Nanobody mutants against an Actinomycetota lipoprotein antigen

The target was a lipoprotein antigen from Actinomycetota, possibly a single domain of it: MNIRIVLLAAASAAALTACGSQEPALGTRTAQVSVNGQQTAKIPVECSQAGWTWLISDFGEKTPGFSASVSTGDNVAAHSVEIRDLEGFTGAFWEGTVGDGKAVINDSIIKITGTAKGSFADNPTEAAEAKYEITTTC

The starting nanobody, numbered sequentially along its chain, was: EVQLVESGGGLVQPGGSLRLSCAASGFTISSHYMSWVRQAPGKGLEWIGRIDTKGNLEYNPSLQSLVTISRDNSKNTLYLQMNSLRAEDTATYYCAREYGYFYFMEYWGQGTTVTVSS

A model of the two together, with the target as the first chain:
């Protein structure tokens, strides 16, 4: 039907969610995320391209996860990062609004670093910041 | 069960205005932080603004002169008014429900496409 239904199917029904529910197949793209220096295991991701921009998200139906948007090409830049329950942190960077982010690409490796605003699960009512780093080979 | 359905997109001339609607079902919109986000062709996601549970508004500073967010609780509907539209405002516009109040969008609508072209 509509492409946006595929985006909504980050919920459980779409084939994309099925790809995130098991160990990654050979050739599956992955990312690692660190939050305040605490690094995750490799997370299977889907990378969607629109022009020079990549949307990077995990496939998971699970609460822990992230998404990011970055421009590639001549003007490499990070535009958004969202983190849900990675190393206890939930928060976001949105360019021009909250947090900060930088993106670099070296040898087909995208690295996104910055500061996200949000909270930690053990203090969910207290606003916090966390340093994040995302590395992926979209 | 949670659904967000945007409408009101379409073709509009530069300098024109458009009001987008987001009909919510499966929850009461006044009980959550609600946001608008857009994606222009070939660009990343851009946060537009939000309305909190008390009706307070926050906007992306780069867009605040172009947009106004409102909510009609009796219709469970969120609105985005856009004025003085430019070609660079061509995008798919999404409404989203935040997880808590930390700018994380846990539910997204399907999006509605606005094309600004002469």

All structures and outcomes described here were predicted, and none was measured.

The first mutant carried Tyr103→Trp + Glu106→Tyr in CDR3, the binder's third hypervariable loop. Tyr103 had made a backbone hydrogen bond to target Trp94 and rested against both that residue and Val98, while Glu106 had only grazed target Arg84. The modelled interface deteriorated sharply, and no reliable binding mode emerged. The larger indole may have fitted poorly beside Trp94, although either swap could have been responsible.

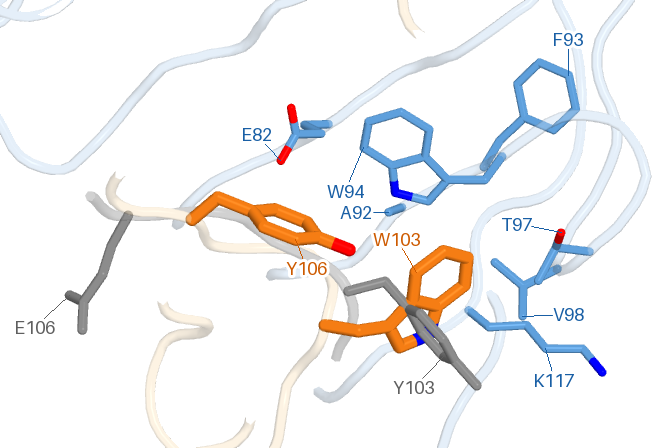
Tyr103→Trp + Glu106→Tyr overlaid on the starting pose, with old side chains gray, new ones orange and target residues, including Trp94 and Val98, blue. Each close-up shows one of several predicted models, with close polar atoms joined by dashes; the discussion ignores those that don't recur across predictions.

Tyr99→Gln + Tyr103→Met replaced two binder rings, one lying against target Thr90 and the other against Trp94 and Val98. Relative to the start, the modelled interface deteriorated greatly. The binder could not be placed with confidence, perhaps because flexible methionine was a poor substitute for a flat, rigid ring.

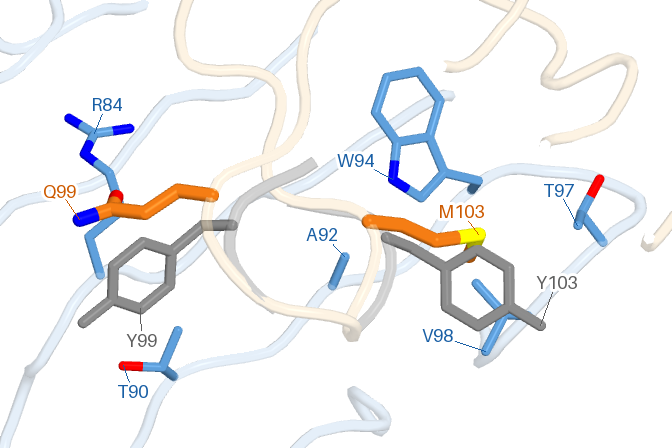
Tyr99→Gln + Tyr103→Met near target Thr90, Trp94 and Val98.

In Phe102→Asn + Tyr103→Lys, the same tyrosine was changed along with its neighbour, which had leaned on target Gly118 and Ser119. A severe deterioration of the modelled interface followed, leaving no dependable contacts to read. A charge beside the target's nonpolar Trp94 and Val98 was plausibly costly.

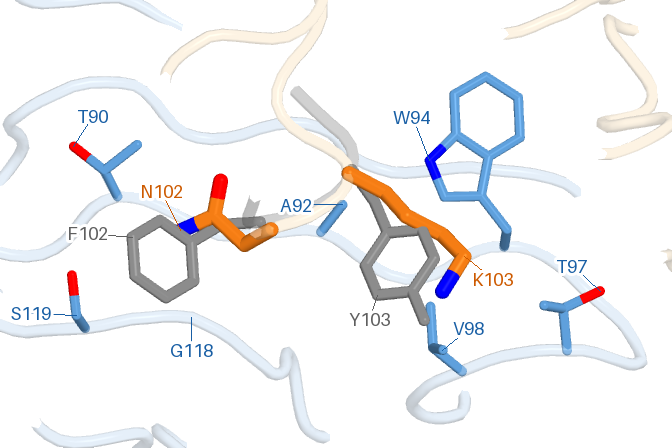
Phe102→Asn + Tyr103→Lys overlaid on the starting pose, with target Trp94, Val98, Gly118 and Ser119.

Phe104→Arg + Glu106→Lys introduced two positive charges. Binder Phe104 had lain across Glu82, Ile83 and Arg84 on a target strand, with Glu106 just reaching Arg84. The modelled interface deteriorated markedly, and the binder's position became uncertain. Repulsion from Arg84 may have contributed.

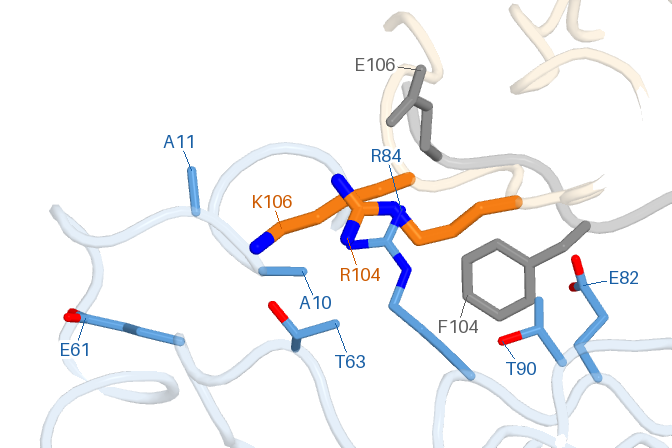
Phe104→Arg + Glu106→Lys overlaid on the starting pose, with target Glu82 and Arg84.

The next mutant, Tyr103→Val + Phe104→Asp, exchanged the adjacent rings that had met target Trp94 and Val98 and the Glu82 strand. Its modelled interface deteriorated far below that of the start, with no credible placement. Valine may have lacked reach, and aspartate may have been repelled by Glu82.

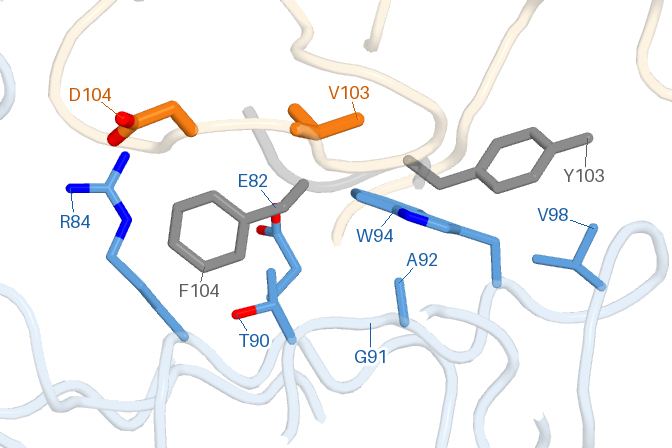
Tyr103→Val + Phe104→Asp overlaid on the starting pose, with target Glu82, Arg84, Trp94 and Val98.

Tyr103→Asp + Glu106→Arg put an acid at the position facing target Trp94 and Val98 and reversed the charge that had brushed Arg84. The result was a large deterioration of the modelled interface and no trustworthy complex. Stripping water from a carboxylate against a nonpolar surface is expensive, which offered one explanation.

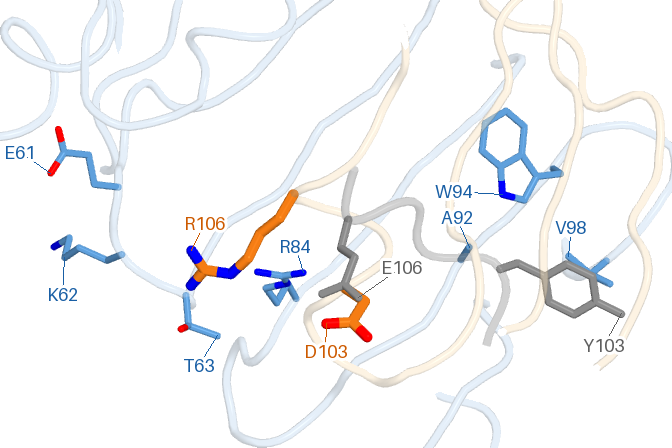
Tyr103→Asp + Glu106→Arg overlaid on the starting pose, with target Arg84, Trp94 and Val98.

Phe104→Trp + Glu106→Trp enlarged both the ring covering target Glu82 through Arg84 and the residue at the fringe of Arg84. The modelled interface deteriorated steeply. No clear binding mode remained, possibly because there was too little room for indoles along this strand.

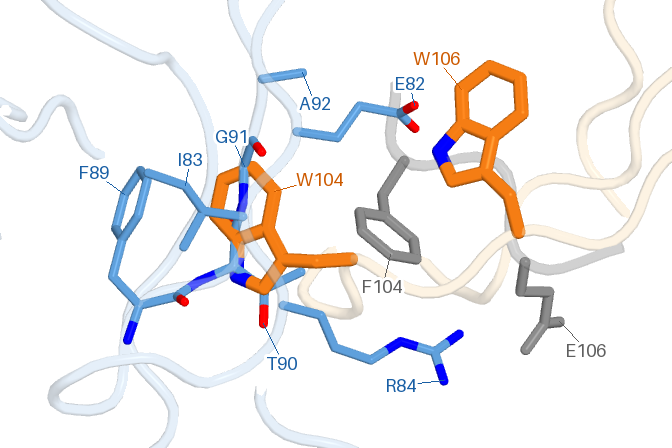
Phe104→Trp + Glu106→Trp overlaid on the starting pose, with target Glu82, Ile83 and Arg84.

Phe102→Ser + Phe104→Ala shortened two side chains, the first of which had touched target Gly118 and Ser119, and the second Glu82 through Arg84. The modelled interface improved greatly, and this mutant replaced the start as the best design so far, with both swaps carried forward. Ser102 now met target Thr90, and Ala104 sat against Gly91. Because glycine has no side chain, a small partner may have let the loop settle close to that strand, though neither swap was tested alone. The gain came even though binder Lys43 lost its backbone hydrogen bond to target Thr53 and Tyr103 lost its packing against Trp94.

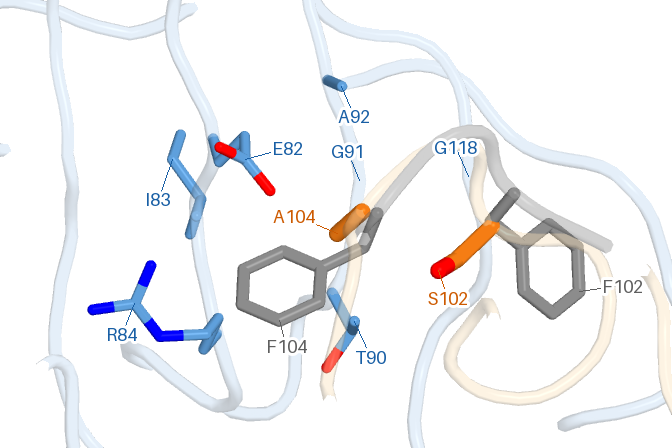
Phe102→Ser + Phe104→Ala near target Glu82, Thr90, Gly91 and Gly118.

Ser31→Asp + Met105→Leu was made on this background. Binder Ser31, in CDR1, had no persistent target contact, whereas Met105 had hydrogen-bonded through its backbone to target Glu82 and nestled against Trp94. The modelled interface deteriorated. Leu105 kept both interactions and Asp31 found no steady partner, so the contacts did not explain the loss.

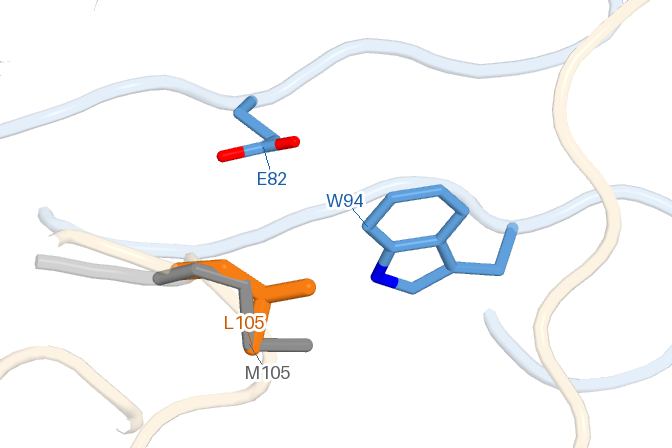
Met105→Leu near target Glu82 and Trp94.

Tyr101→Pro + Tyr103→Leu altered two binder tyrosines. Tyr101 had covered Pro124, Thr125 and Ala127 in a target loop, and Tyr103 had bonded to Trp94 and touched Val98. Against the best design so far, the modelled interface deteriorated substantially. Leu103 preserved the backbone bond and the Val98 contact, but Pro101 merely skimmed Pro124. Lost packing, proline's restricted backbone or the missing ring at 103 could each have mattered.

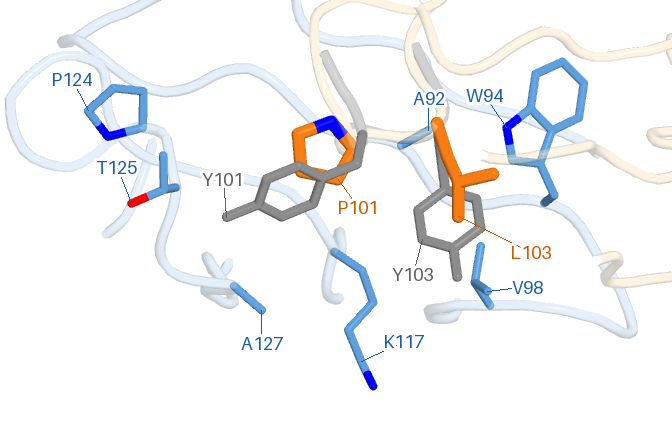
Tyr101→Pro + Tyr103→Leu near target Trp94, Val98, Pro124 and Ala127.

With Ser102→Leu + Met105→Asp, the swaps fell on the serine beside target Thr90 and the methionine engaging Glu82 and Trp94. Deterioration of the modelled interface was severe, and the binder found no assured position. Leucine may have crowded the strand, while aspartate probably traded nonpolar packing for an unfavorable charge near Glu82.

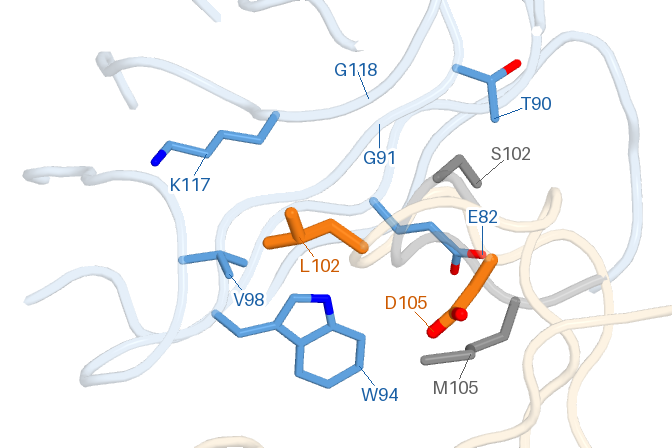
Ser102→Leu + Met105→Asp near target Glu82, Thr90 and Trp94.

Tyr103→Phe + Tyr107→Ala removed the hydroxyl from the residue contacting target Trp94 and Val98 and trimmed a binder tyrosine with no lasting target contact. The modelled interface deteriorated by a wide margin. Phe103 retained the backbone bond and lay against both target residues, so the contacts gave no explanation. The hydroxyl may have mattered, or Tyr107 may have supported the shape of CDR3.

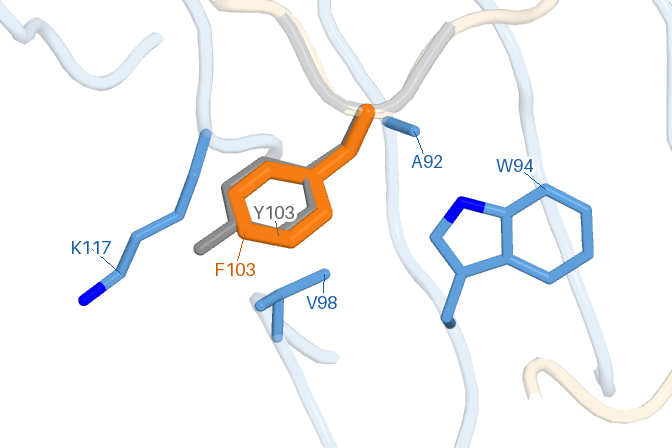
Tyr103→Phe near target Trp94, Val98 and Lys117.

Tyr99→Trp + Tyr103→Val enlarged a residue that by then touched target Arg84 and Thr90, and shrank the one against Val98. This mutant's modelled interface deteriorated heavily, with no convincing arrangement of the partners. As with the earlier valine, loss of the Tyr103 ring was a plausible but unproven cause.

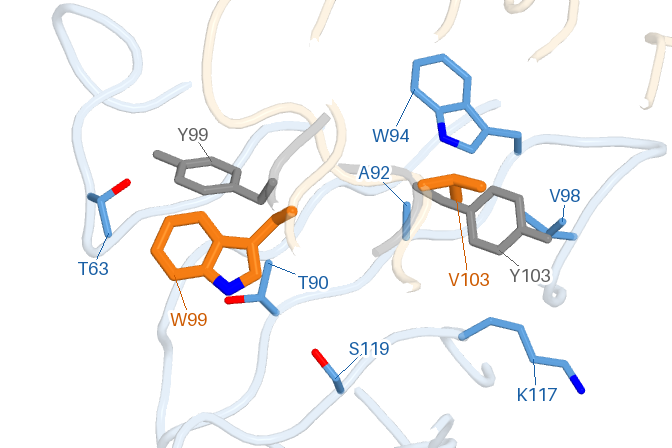
Tyr99→Trp + Tyr103→Val near target Thr90, Trp94 and Val98.

Met105→Lys + Glu106→Tyr changed the binder's link to target Glu82 and Trp94, together with a glutamate that no longer made steady contact. The modelled interface deteriorated drastically, and no placement was reliable. Lysine is long and flexible like methionine, but its charged tip may have been hard to bury beside Trp94.

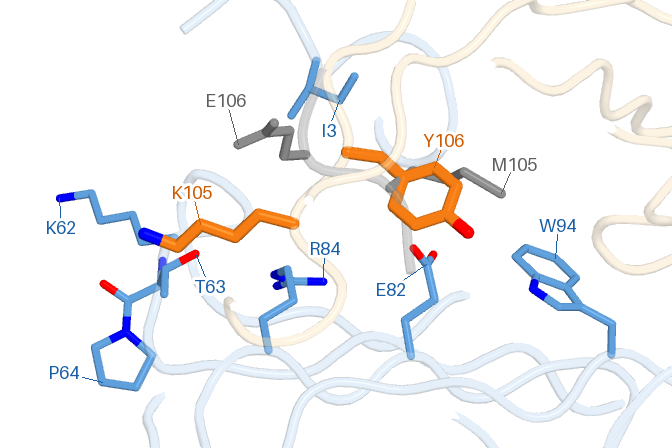
Met105→Lys + Glu106→Tyr overlaid on the preceding best design's pose, with target Glu82, Arg84 and Trp94.

Tyr99→Gln + Tyr101→Ile replaced the ring against target Arg84 and Thr90 and the ring against Pro124, Thr125 and Ala127. The modelled interface improved, and both swaps were kept. Gln99 touched only Thr90 and Ile101 only Ala127, while binder Tyr103 gained packing against target Lys117. Slimmer neighbours may have let Tyr103 seat better. Gln99 had also appeared alongside Met103, and its tolerance here suggested that methionine caused that earlier loss, although the backgrounds differed.

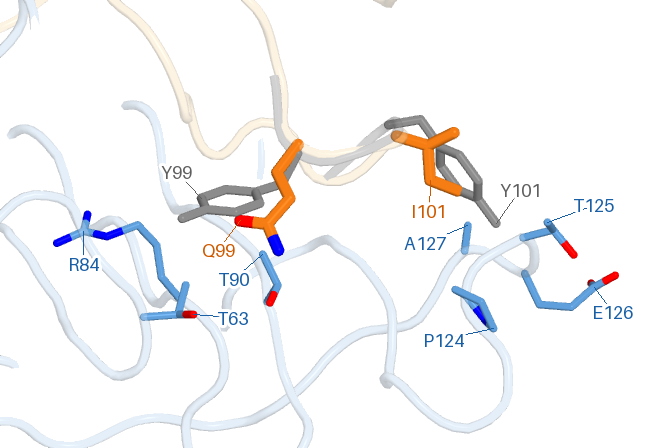
Tyr99→Gln + Tyr101→Ile near target Arg84, Thr90, Pro124 and Ala127.

The best design overall, with a confidently modelled interface far improved over the start, carried Tyr99→Gln + Tyr101→Ile + Phe102→Ser + Phe104→Ala: EVQLVESGGGLVQPGGSLRLSCAASGFTISSHYMSWVRQAPGKGLEWIGRIDTKGNLEYNPSLQSLVTISRDNSKNTLYLQMNSLRAEDTATYYCAREQGISYAMEYWGQGTTVTVSS

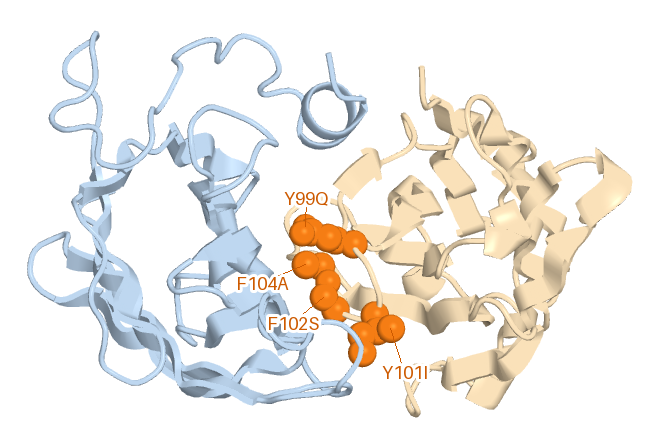
The whole final complex, with the target pale blue, the binder pale orange and the side chains that differ from the start as orange spheres.

The predictions favored a binder organized around target Trp94. Framework residues Val37, Leu45 and Trp47 joined Met105 in packing against it, while the backbones of binder Gly42, Leu45, Tyr103 and Met105 hydrogen-bonded to target Thr53, Ser69, Trp94 and Glu82, respectively. Binder Trp47 and Asn60 also engaged target Thr97, and Trp108 met Arg4, though no framework position was varied.

Within CDR3, the predictions favored tyrosine at 103 and methionine at 105, small residues at 102 and 104 facing target Thr90 and Gly91, and glutamine with isoleucine at 99 and 101. They disfavored every mutant that replaced Tyr103, placed a charge at 104 or 105, put proline at 101, or made 106 aromatic or positive. Since all swaps came in pairs, each preference remained an inference, but together they pointed to a loop with one well-seated tyrosine flanked by compact side chains.